# Substitutions in a nanobody against a PTS EIIA domain

A phenylalanine stands on a short helical stretch near the N-terminus of our target, a PTS EIIA type-2 domain-containing protein from Companilactobacillus. Our binder is a nanobody. Every structure and outcome here is computed, and none is measured.

Target: MFKIFRKNHTTANIELKDNNQLSALKLAAKKAADEFNIDEQNIQSSIFASAAAGNIIIEDRAVFMFATSEKKSNVHTMTLTFKDPIAWGNDKTPIDYIIVGIFPEDSEQSTVDDMTDKITNIMHDKSSQLDDIKFNDSGLNKLNQSFTD

Starting nanobody: QVQLQESGGGLVQAGGSLRLSCATSTHLSDIDTLAWFRQAPGKEREFVAVLYLRRGTTDYANSVKNRFTISRDNAKNTVYLQMNSLKPEDTAVYYCAARARDSDSDSEDAGVNWGQGTQVTVSS

Folding the sequences together gives this model.
């Protein structure tokens, strides 16, 4: 059993210096670039395009955004949680979960839609546990892994 | 994909020291995790030490803590295992194994490549 090779694509309980949407998006891009070995400028452009097109809000506390990479042949996810909620979008929704889906560049829209539905359902099923999960590295990693099972 | 070659094994007296090398075919920035394992005759392969290259953190099996040190040389695309205060029970074939950053799977064994091993023999 070689669990040491298992990747964790999560960071729990982040404190942003400037607690706002732009700072959170920049951090998400930087972490995704490092975690998935993707050019930071390319992934940042993709993430910002997703935000400009309107992010998907889940359970009034999580935002799901998608990004593409020519370096990936499978869907991957990264999940971040924030100590202090971030006022998101025009509605100022208090977001403390950011979920980034990294899709192959040539993914069909149905693949993106299926993943969106799966994540939405899992977050709904876990809704009563999300306050505890956001502070727990192990729980957050397990949640993120379930998105791509 | 990433190819790994161990070197530096040999025969050493108990209490002695030895440094193993794991040369990689790719730049270490393309590797997420590199670890050392060992296998004595008739035993299962066991974990020795790990270097998490993105975070720069390390971990060790209890049996080797404070005697073995894992380190890296980015210019040479090489990870080292410094083995001090060697004991006869350290006798084994030592393997390095690595997972690349570009793995498409999050499973434990996906994208893991193994070297061919180097023999370490510690005599009394």
């Amino acid at each position: 059993m070689f669990k040491i090779f298992r990747k964790n694509h999560t960071t729990a309980n982040i404190e942003l210096k400037d607690n706002n949407q732009l700072s959170a998006l920049k951090l998400a891009a930087k972490k995704a670039a490092d975690e998935f070995n993707i050019d930071e400028q390319n992934i940042q452009s993709s993430i910002f395009a997703s935000a400009a097109a309107g992010n998907i809000i889940i359970e009034d506390r999580a935002v799901f955004m998608f990004a593409t990479s020519e370096k990936k042949s499978n869907v991957h996810t990264m999940t971040l949680t924030f100590k202090d909620p971030i006022a998101w979008g025009n509605d100022k929704t208090p977001i403390d979960y950011i979920i980034v889906g990294i899709f192959p560049e040539d993914s069909e829209q149905s693949t993106v839609d299926d993943m969106t539905d799966k994540i939405t359902n899992i977050m709904h099923d876990k809704s009563s546990q999300l306050d505890d999960i956001k502070f727990n590295d192990s729980g957050l990693n397990k949640l993120n892994q379930s998105f791509t099972d | 994909q990433v190819q790994l070659q161990e070197s530096g094994g040999g025969l050493v007296q108990a209490g002695g020291s030895l440094r193993l090398s794991c040369a990689t075919s790719t730049h270490l920035s393309d590797i997420d995790t590199l670890a050392w394992f060992r296998q004595a005759p008739g035993k299962e392969r066991e974990f020795v030490a790990v270097l998490y290259l993105r975070r720069g953190t390390t971990d060790y099996a209890n049996s080797v803590k404070n005697r073995f040190t894992i380190s890296r040389d980015n210019a040479k695309n090489t990870v080292y295992l410094q083995m001090n205060s060697l004991k006869p029970e350290d006798t084994a074939v030592y393997y390095c194994a690595a997972r690349a950053r570009d793995s498409d799977s999050d499973s434990e064994d996906a994208g893991v490549n193994w070297g061919q091993g180097t023999q370490v023999t510690v005599s009394s």

Numbering runs sequentially along each chain, without an antibody scheme. That phenylalanine is the target's F5, and at the start the nanobody's T33, A35, F37, A97, R99 and V112 surround it. Each variant changes the nanobody and is compared with the running best, initially the starting design.

## V50L+D102I+E108K

Q: Would V50L+D102I+E108K be expected to mature affinity?

A: No, predicted affinity erodes. In the starting design, V50 in CDR2 rests against the target's I4. In CDR3, D102 hydrogen-bonds to the target's N37 and E108 lies against its K3. Isoleucine cannot make that bond, and lysine brings like charges together, but the variant has no reliable pose to test either explanation. We keep the starting design.

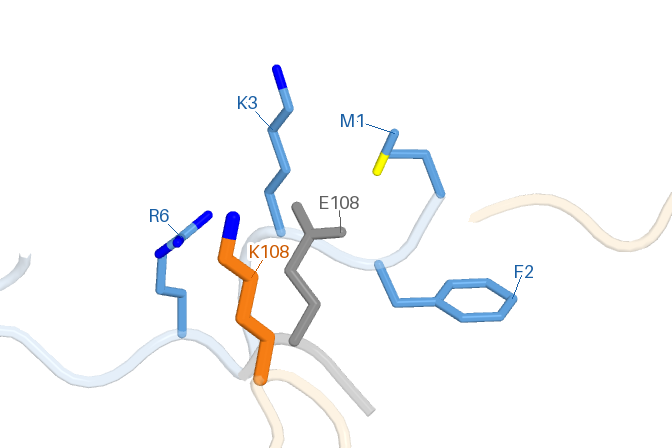
E108K laid onto the earlier pose near target M1, F2, K3 and R6, with the old side chain gray, the new one orange and target residues blue. Throughout, dashed lines are the polar contacts of just the one model drawn; a bond that most other predictions lack is treated as absent in the text.

## Y52R+R101A

Q: Is Y52R+R101A predicted to bind more strongly?

A: No, it appears to bind more weakly. Y52 in CDR2 only grazes the target's I4, whereas R101 in CDR3 hydrogen-bonds to the target's N37 and the backbone of D34. Losing arginine's reach is a plausible cost, although the variant's placement is uncertain and both substitutions could matter.

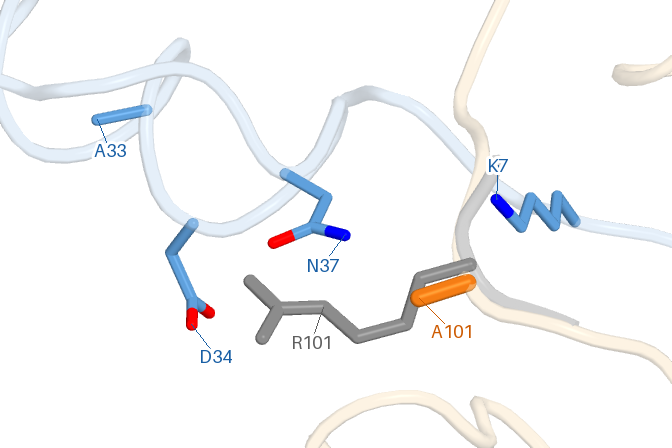
R101A laid onto the earlier pose near target K7, D34 and N37.

## A98V+S103I+D104N

Q: Is A98V+S103I+D104N neutral for predicted binding?

A: No, it is detrimental. In CDR3, A98 and S103 just brush the target's F5 and K72, respectively, while D104 hydrogen-bonds to its S73 and H76. Asparagine keeps aspartate's shape but loses the charge and trades an acceptor for a donor. That may hurt, though no dependable pose emerges.

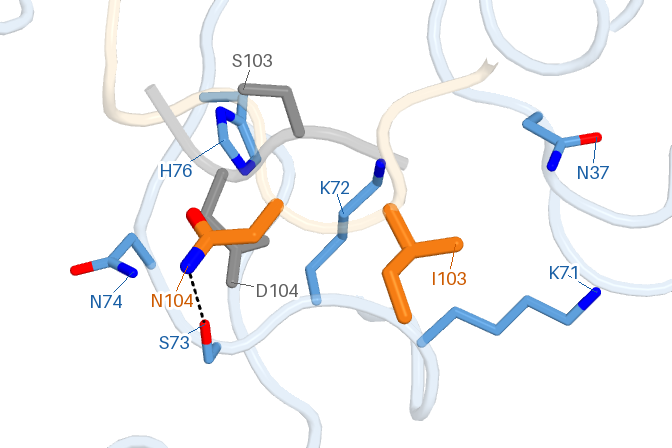
D104N and S103I near target K72, S73, N74 and H76.

## A35D+D102Q

Q: How would A35D+D102Q change the modelled interaction?

A: It would weaken it, leaving the pose unresolved. A35 in CDR1 sits against the target's F5, where burying a carboxylate is likely costly. Glutamine at 102 could still hydrogen-bond to the target's N37, but it is longer and uncharged. The starting design remains the running best.

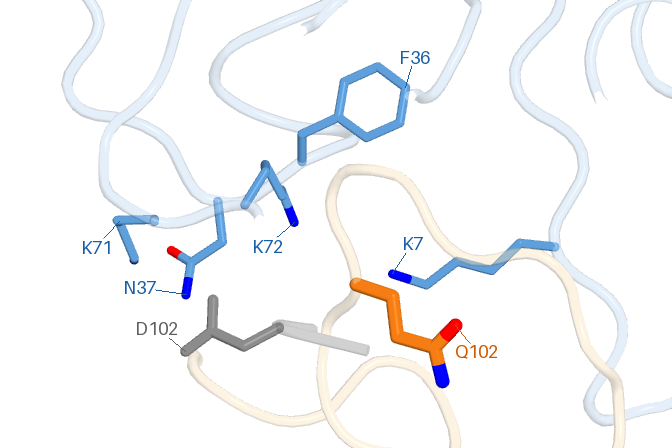
D102Q laid onto the earlier pose near target N37, K71 and K72.

## A100G+S107Y

Q: Would A100G+S107Y count as affinity-maturing in the prediction?

A: No, predicted affinity stays about flat. Position 100 in CDR3 goes from skimming the target's K7 to bonding with it through the backbone. S107 has no steady partner, and tyrosine there only grazes the target's T148 and D149. The nanobody's D104 adds hydrogen bonds to the target's N74 and H76, yet these extra contacts bring no clear benefit. Neither substitution is kept.

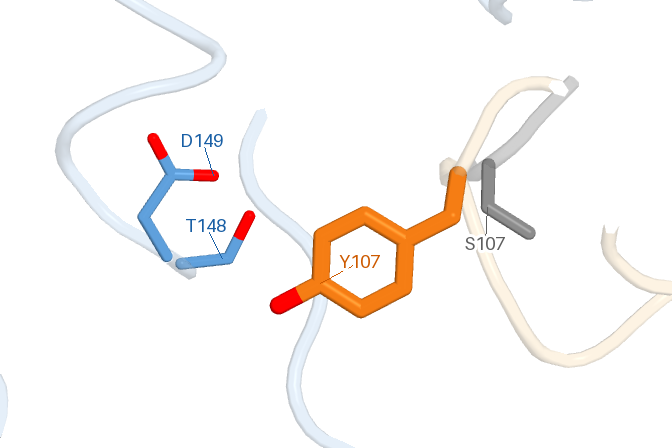
S107Y near target T148 and D149.

## D106Q+D109Y

Q: Is D106Q+D109Y predicted to bind more strongly?

A: Yes, it appears to bind more strongly. Position 106 in CDR3 gives up a hydrogen bond to the target's H9. Glutamine instead reaches the backbone of the target's V75 and lies against N74 and T148. D109 hardly meets the target's F2, whereas tyrosine spreads across its M1, F5 and R6.

An aromatic ring plausibly suits that largely nonpolar patch, though the substitutions share the credit. Both enter the running best.

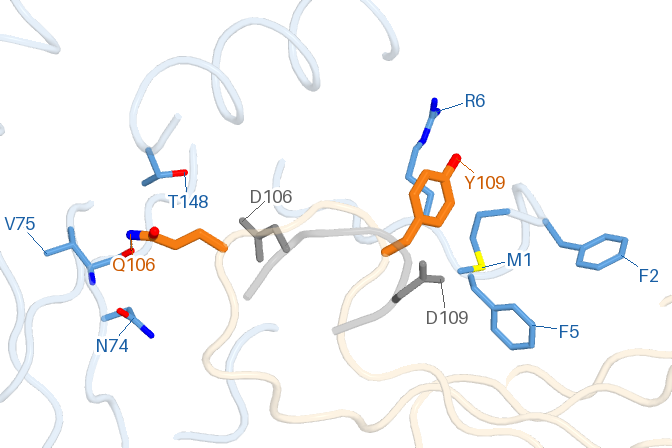
D106Q and D109Y near target M1, F5, R6, N74, V75 and T148.

## T33L+Y52Q+E108K

Q: Is T33L+Y52Q+E108K expected to be neutral for binding?

A: No, it is predicted to be strongly detrimental. In the running best, E108 now forms a salt bridge with the target's R6, which lysine would likely repel. Leucine at 33 in CDR1 might crowd the target's F5, while Y52 has only a faint touch on the target's I4 to lose. With no trustworthy pose, these remain inferences.

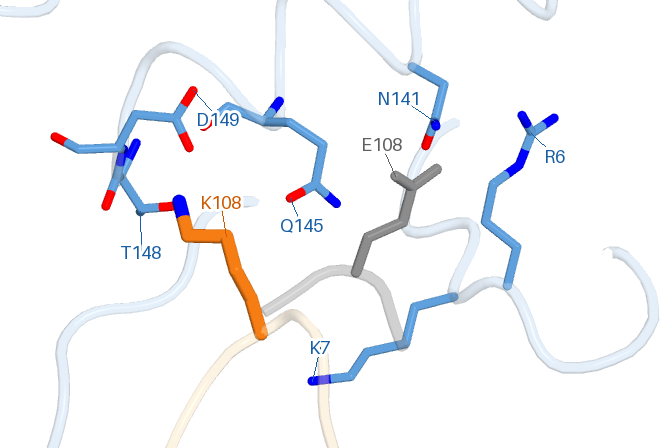
E108K laid onto the earlier pose near target R6, K7 and Q145.

## V50P+T58F+S103D

Q: How would V50P+T58F+S103D change the modelled interaction?

A: It would strengthen it greatly. In CDR2, T58 has no steady contact, but phenylalanine covers the target's K3 and I4. Proline at 50 draws back from that I4, while the nanobody's T33 and L53 close in on it. Position 103 goes from glancing contacts to a salt bridge with the target's K7.

Nonpolar cover and charge pairing both make sense here, though we cannot separate their effects. All three substitutions are carried forward.

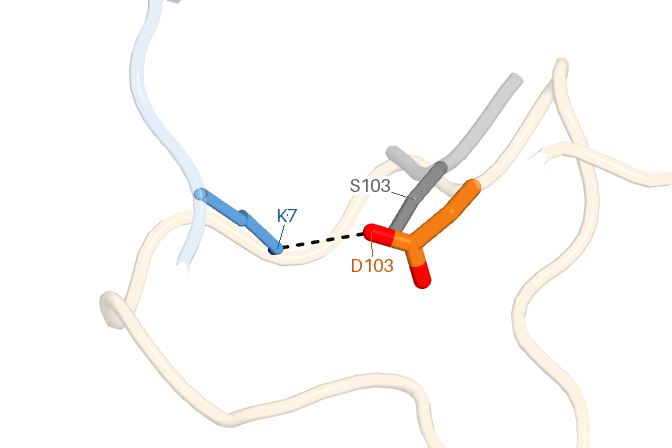
S103D beside target K7.

## F58S+Q106L+Y109E

Q: Would F58S+Q106L+Y109E be expected to mature affinity?

A: No, predicted affinity erodes sharply. Serine at 58 loses the target's K3 and I4. Leucine at 106 still touches the target's N74 but cannot hydrogen-bond to the V75 backbone. Glutamate at 109 keeps only the target's F2, abandoning M1, F5 and R6. Stripping both rings from the N-terminal patch probably contributes, and we discard the variant.

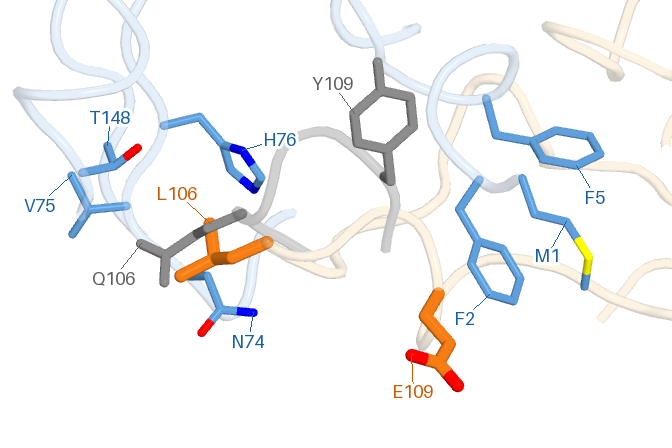
Q106L and Y109E near target M1, F2, F5, N74 and V75.

## Y52Q+A100G+S107A

Q: Is Y52Q+A100G+S107A predicted to bind more strongly?

A: No, it appears comparable. Positions 52 and 100 have no steady partner before or after. Position 107 bonds to the target's K7 through its backbone, which alanine preserves. Elsewhere, the nanobody's R54 gains a salt bridge to the target's E35, while R55 loses one to the target's D34 and R101 loses its bond to the target's N37. These shifts may cancel, and the running best stands.

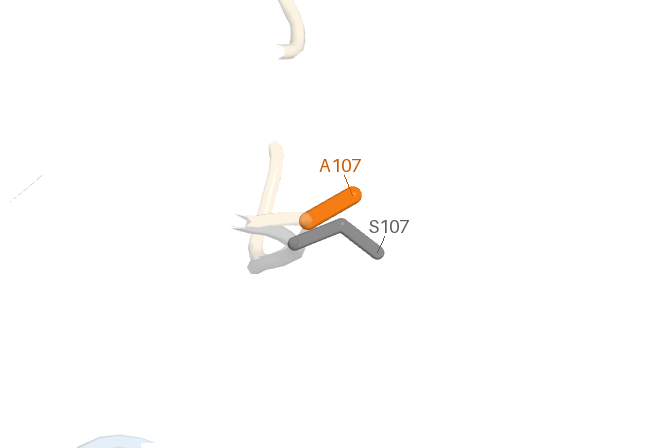
S107A, with no target residue close enough to draw.

## D103S+D104Q

Q: Is D103S+D104Q neutral for predicted binding?

A: No, it is highly detrimental, and no convincing pose remains. Serine cannot keep D103's salt bridge with the target's K7. D104 nestles against the target's K72, S73 and N74, hydrogen-bonding along that loop and to H76 on the adjoining strand. The longer, neutral glutamine may fit this network poorly.

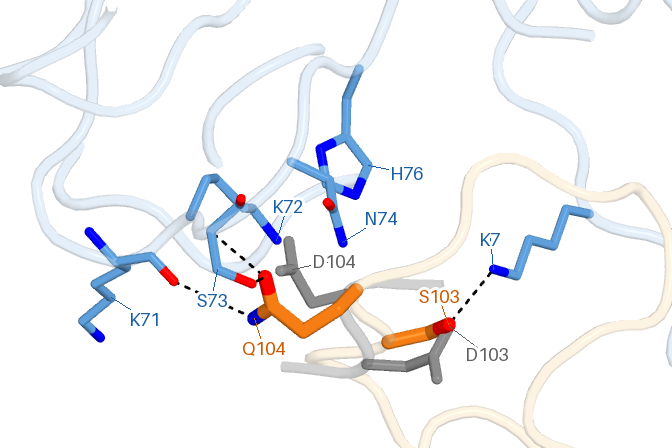
D104Q and D103S near target K7, K72, S73, N74 and H76.

## A97M+A98F+A110Y

Q: How would A97M+A98F+A110Y change the modelled interaction?

A: It would weaken it severely. Among these CDR3 alanines, A97 sits against the target's F5, A98 grazes it, and A110 grazes the target's K7. Larger side chains may crowd the interface or distort the loop, but the variant cannot be placed reliably enough to tell.

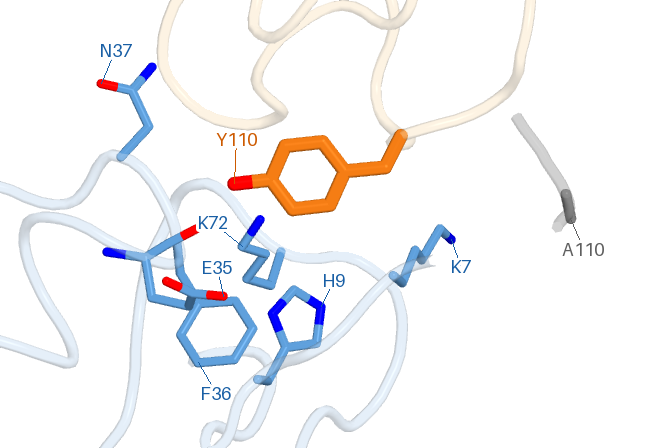
A110Y laid onto the earlier pose near target K7, H9, E35 and N37.

## R99S+D102K

Q: Would R99S+D102K count as affinity-maturing in the prediction?

A: No, predicted affinity falls steeply. R99 lies close to the target's like-charged K7, but it also presses against K7 and F5 and hydrogen-bonds to the F5 backbone. Serine is probably too short to do either. D102 now only skims the target's N37 and K72, yet lysine there would add positive charge near that K72. The pose is too uncertain to apportion the loss.

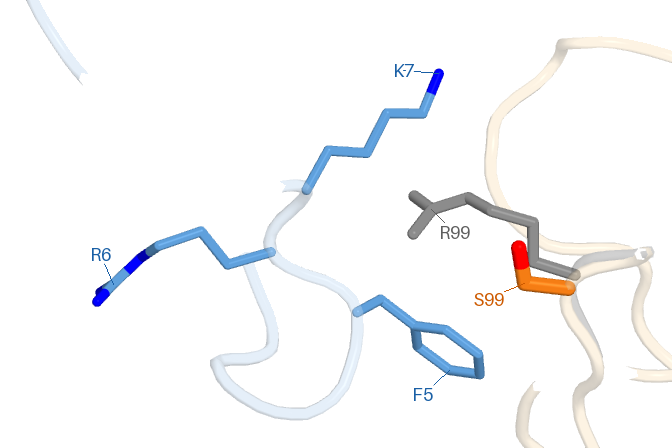
R99S laid onto the earlier pose near target F5, R6 and K7.

## A100G+S107A

Q: Is A100G+S107A predicted to bind more strongly?

A: Yes, it appears to bind more strongly. The substituted positions' own contacts do not explain this: 100 still has no steady partner, and 107 keeps its backbone bond to the target's K7. However, the nanobody's D102 gains a hydrogen bond to the target's N37 and a salt bridge to K71, perhaps because CDR3 settles differently.

The same pair is flat when Y52Q accompanies it, suggesting that Y52Q offsets the benefit. A100G+S107A joins the running best.

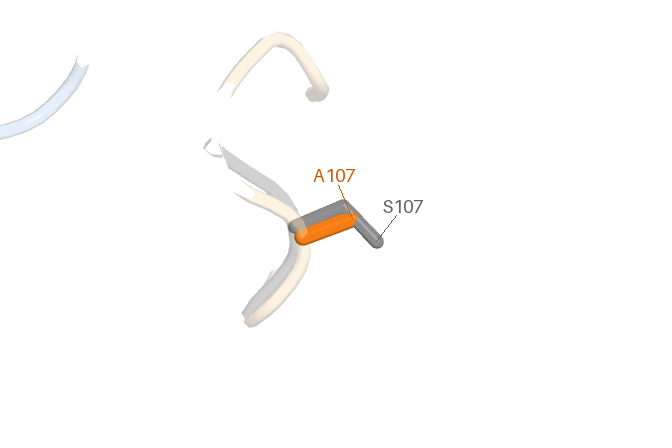
S107A, with no target residue near enough to be shown.

## D104T+S105D

Q: Is D104T+S105D expected to be neutral for binding?

A: No, it is predicted to be very detrimental. Threonine at 104 loses aspartate's hydrogen-bond network and merely brushes the target's N74 and H76. Aspartate at 105 keeps the backbone bond to the target's K7 but loses serine's side-chain bond. The nanobody's Q106 gains bonds to the target's T77 and T148, apparently too little compensation. Every replacement of D104 fares poorly, though none is tested alone.

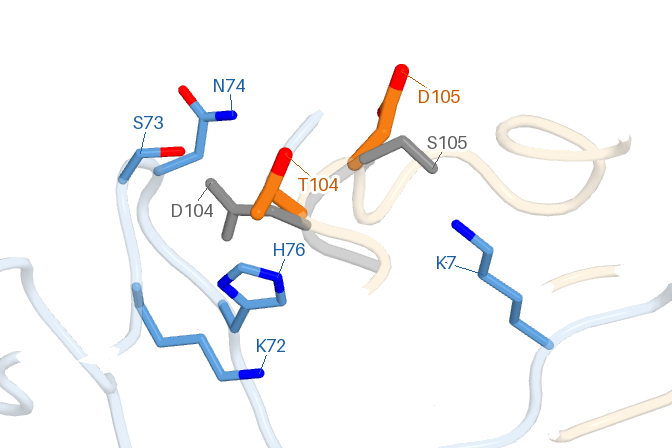
D104T and S105D near target K7, S73, N74 and H76.

## F58W+R101G

Q: How would F58W+R101G change the modelled interaction?

A: It would weaken it greatly. Tryptophan at 58 still covers the target's K3 and I4. Glycine at 101, however, loses arginine's salt bridge and hydrogen bond to the target's D34 and its contact with N37. Neighboring D102 also loses its hold on the target's N37 and K71. R101G is the likelier cause, although the larger ring may contribute.

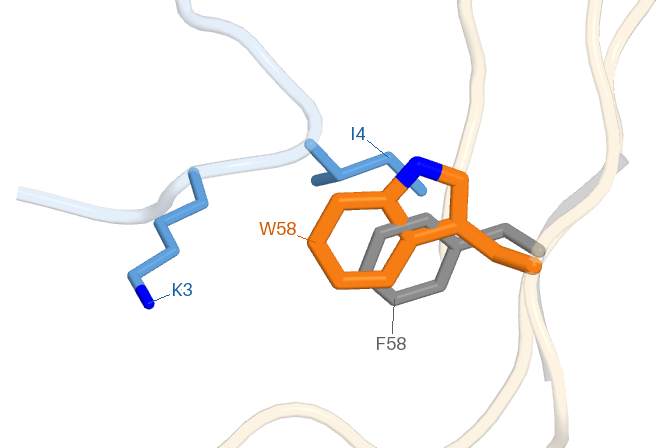
F58W near target K3 and I4, with the old binder laid onto the new pose.

## The resulting design

The best design overall carries V50P+T58F+A100G+S103D+D106Q+S107A+D109Y. It is predicted to bind far better than the starting design, with a confidently modelled interface.

Final nanobody: QVQLQESGGGLVQAGGSLRLSCATSTHLSDIDTLAWFRQAPGKEREFVAPLYLRRGTFDYANSVKNRFTISRDNAKNTVYLQMNSLKPEDTAVYYCAARGRDDDSQAEYAGVNWGQGTQVTVSS

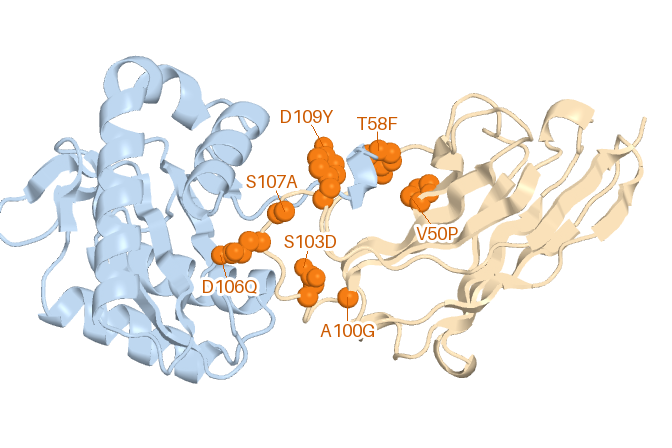
The whole final complex, with the target pale blue, the binder pale orange and side chains that differ from the start as orange spheres.

## What this target wants

The predictions favor nonpolar cover for the target's M1, F2, I4 and F5. The nanobody supplies it with aromatic rings at 58 and 109, framework residues F37, F47 and W114, and small side chains at 33, 35 and 97.

Around that patch, they favor complementary charges. The nanobody's D102, D103 and E108 meet the target's K71, K7 and R6, respectively, while its R54, R55 and R101 face the target's D34 and E35. The target's loop leading into H76 suits aspartate at 104 and glutamine at 106. Glycine at 100 and alanine at 107 appear to help together, probably indirectly.

The predictions argue against replacing D104, shortening R99 or R101, placing lysine at 102 or 108, or adding bulk or charge to the small residues around the target's F5. Since these substitutions are tested in combinations, the pattern is firmer than the verdict on any single one.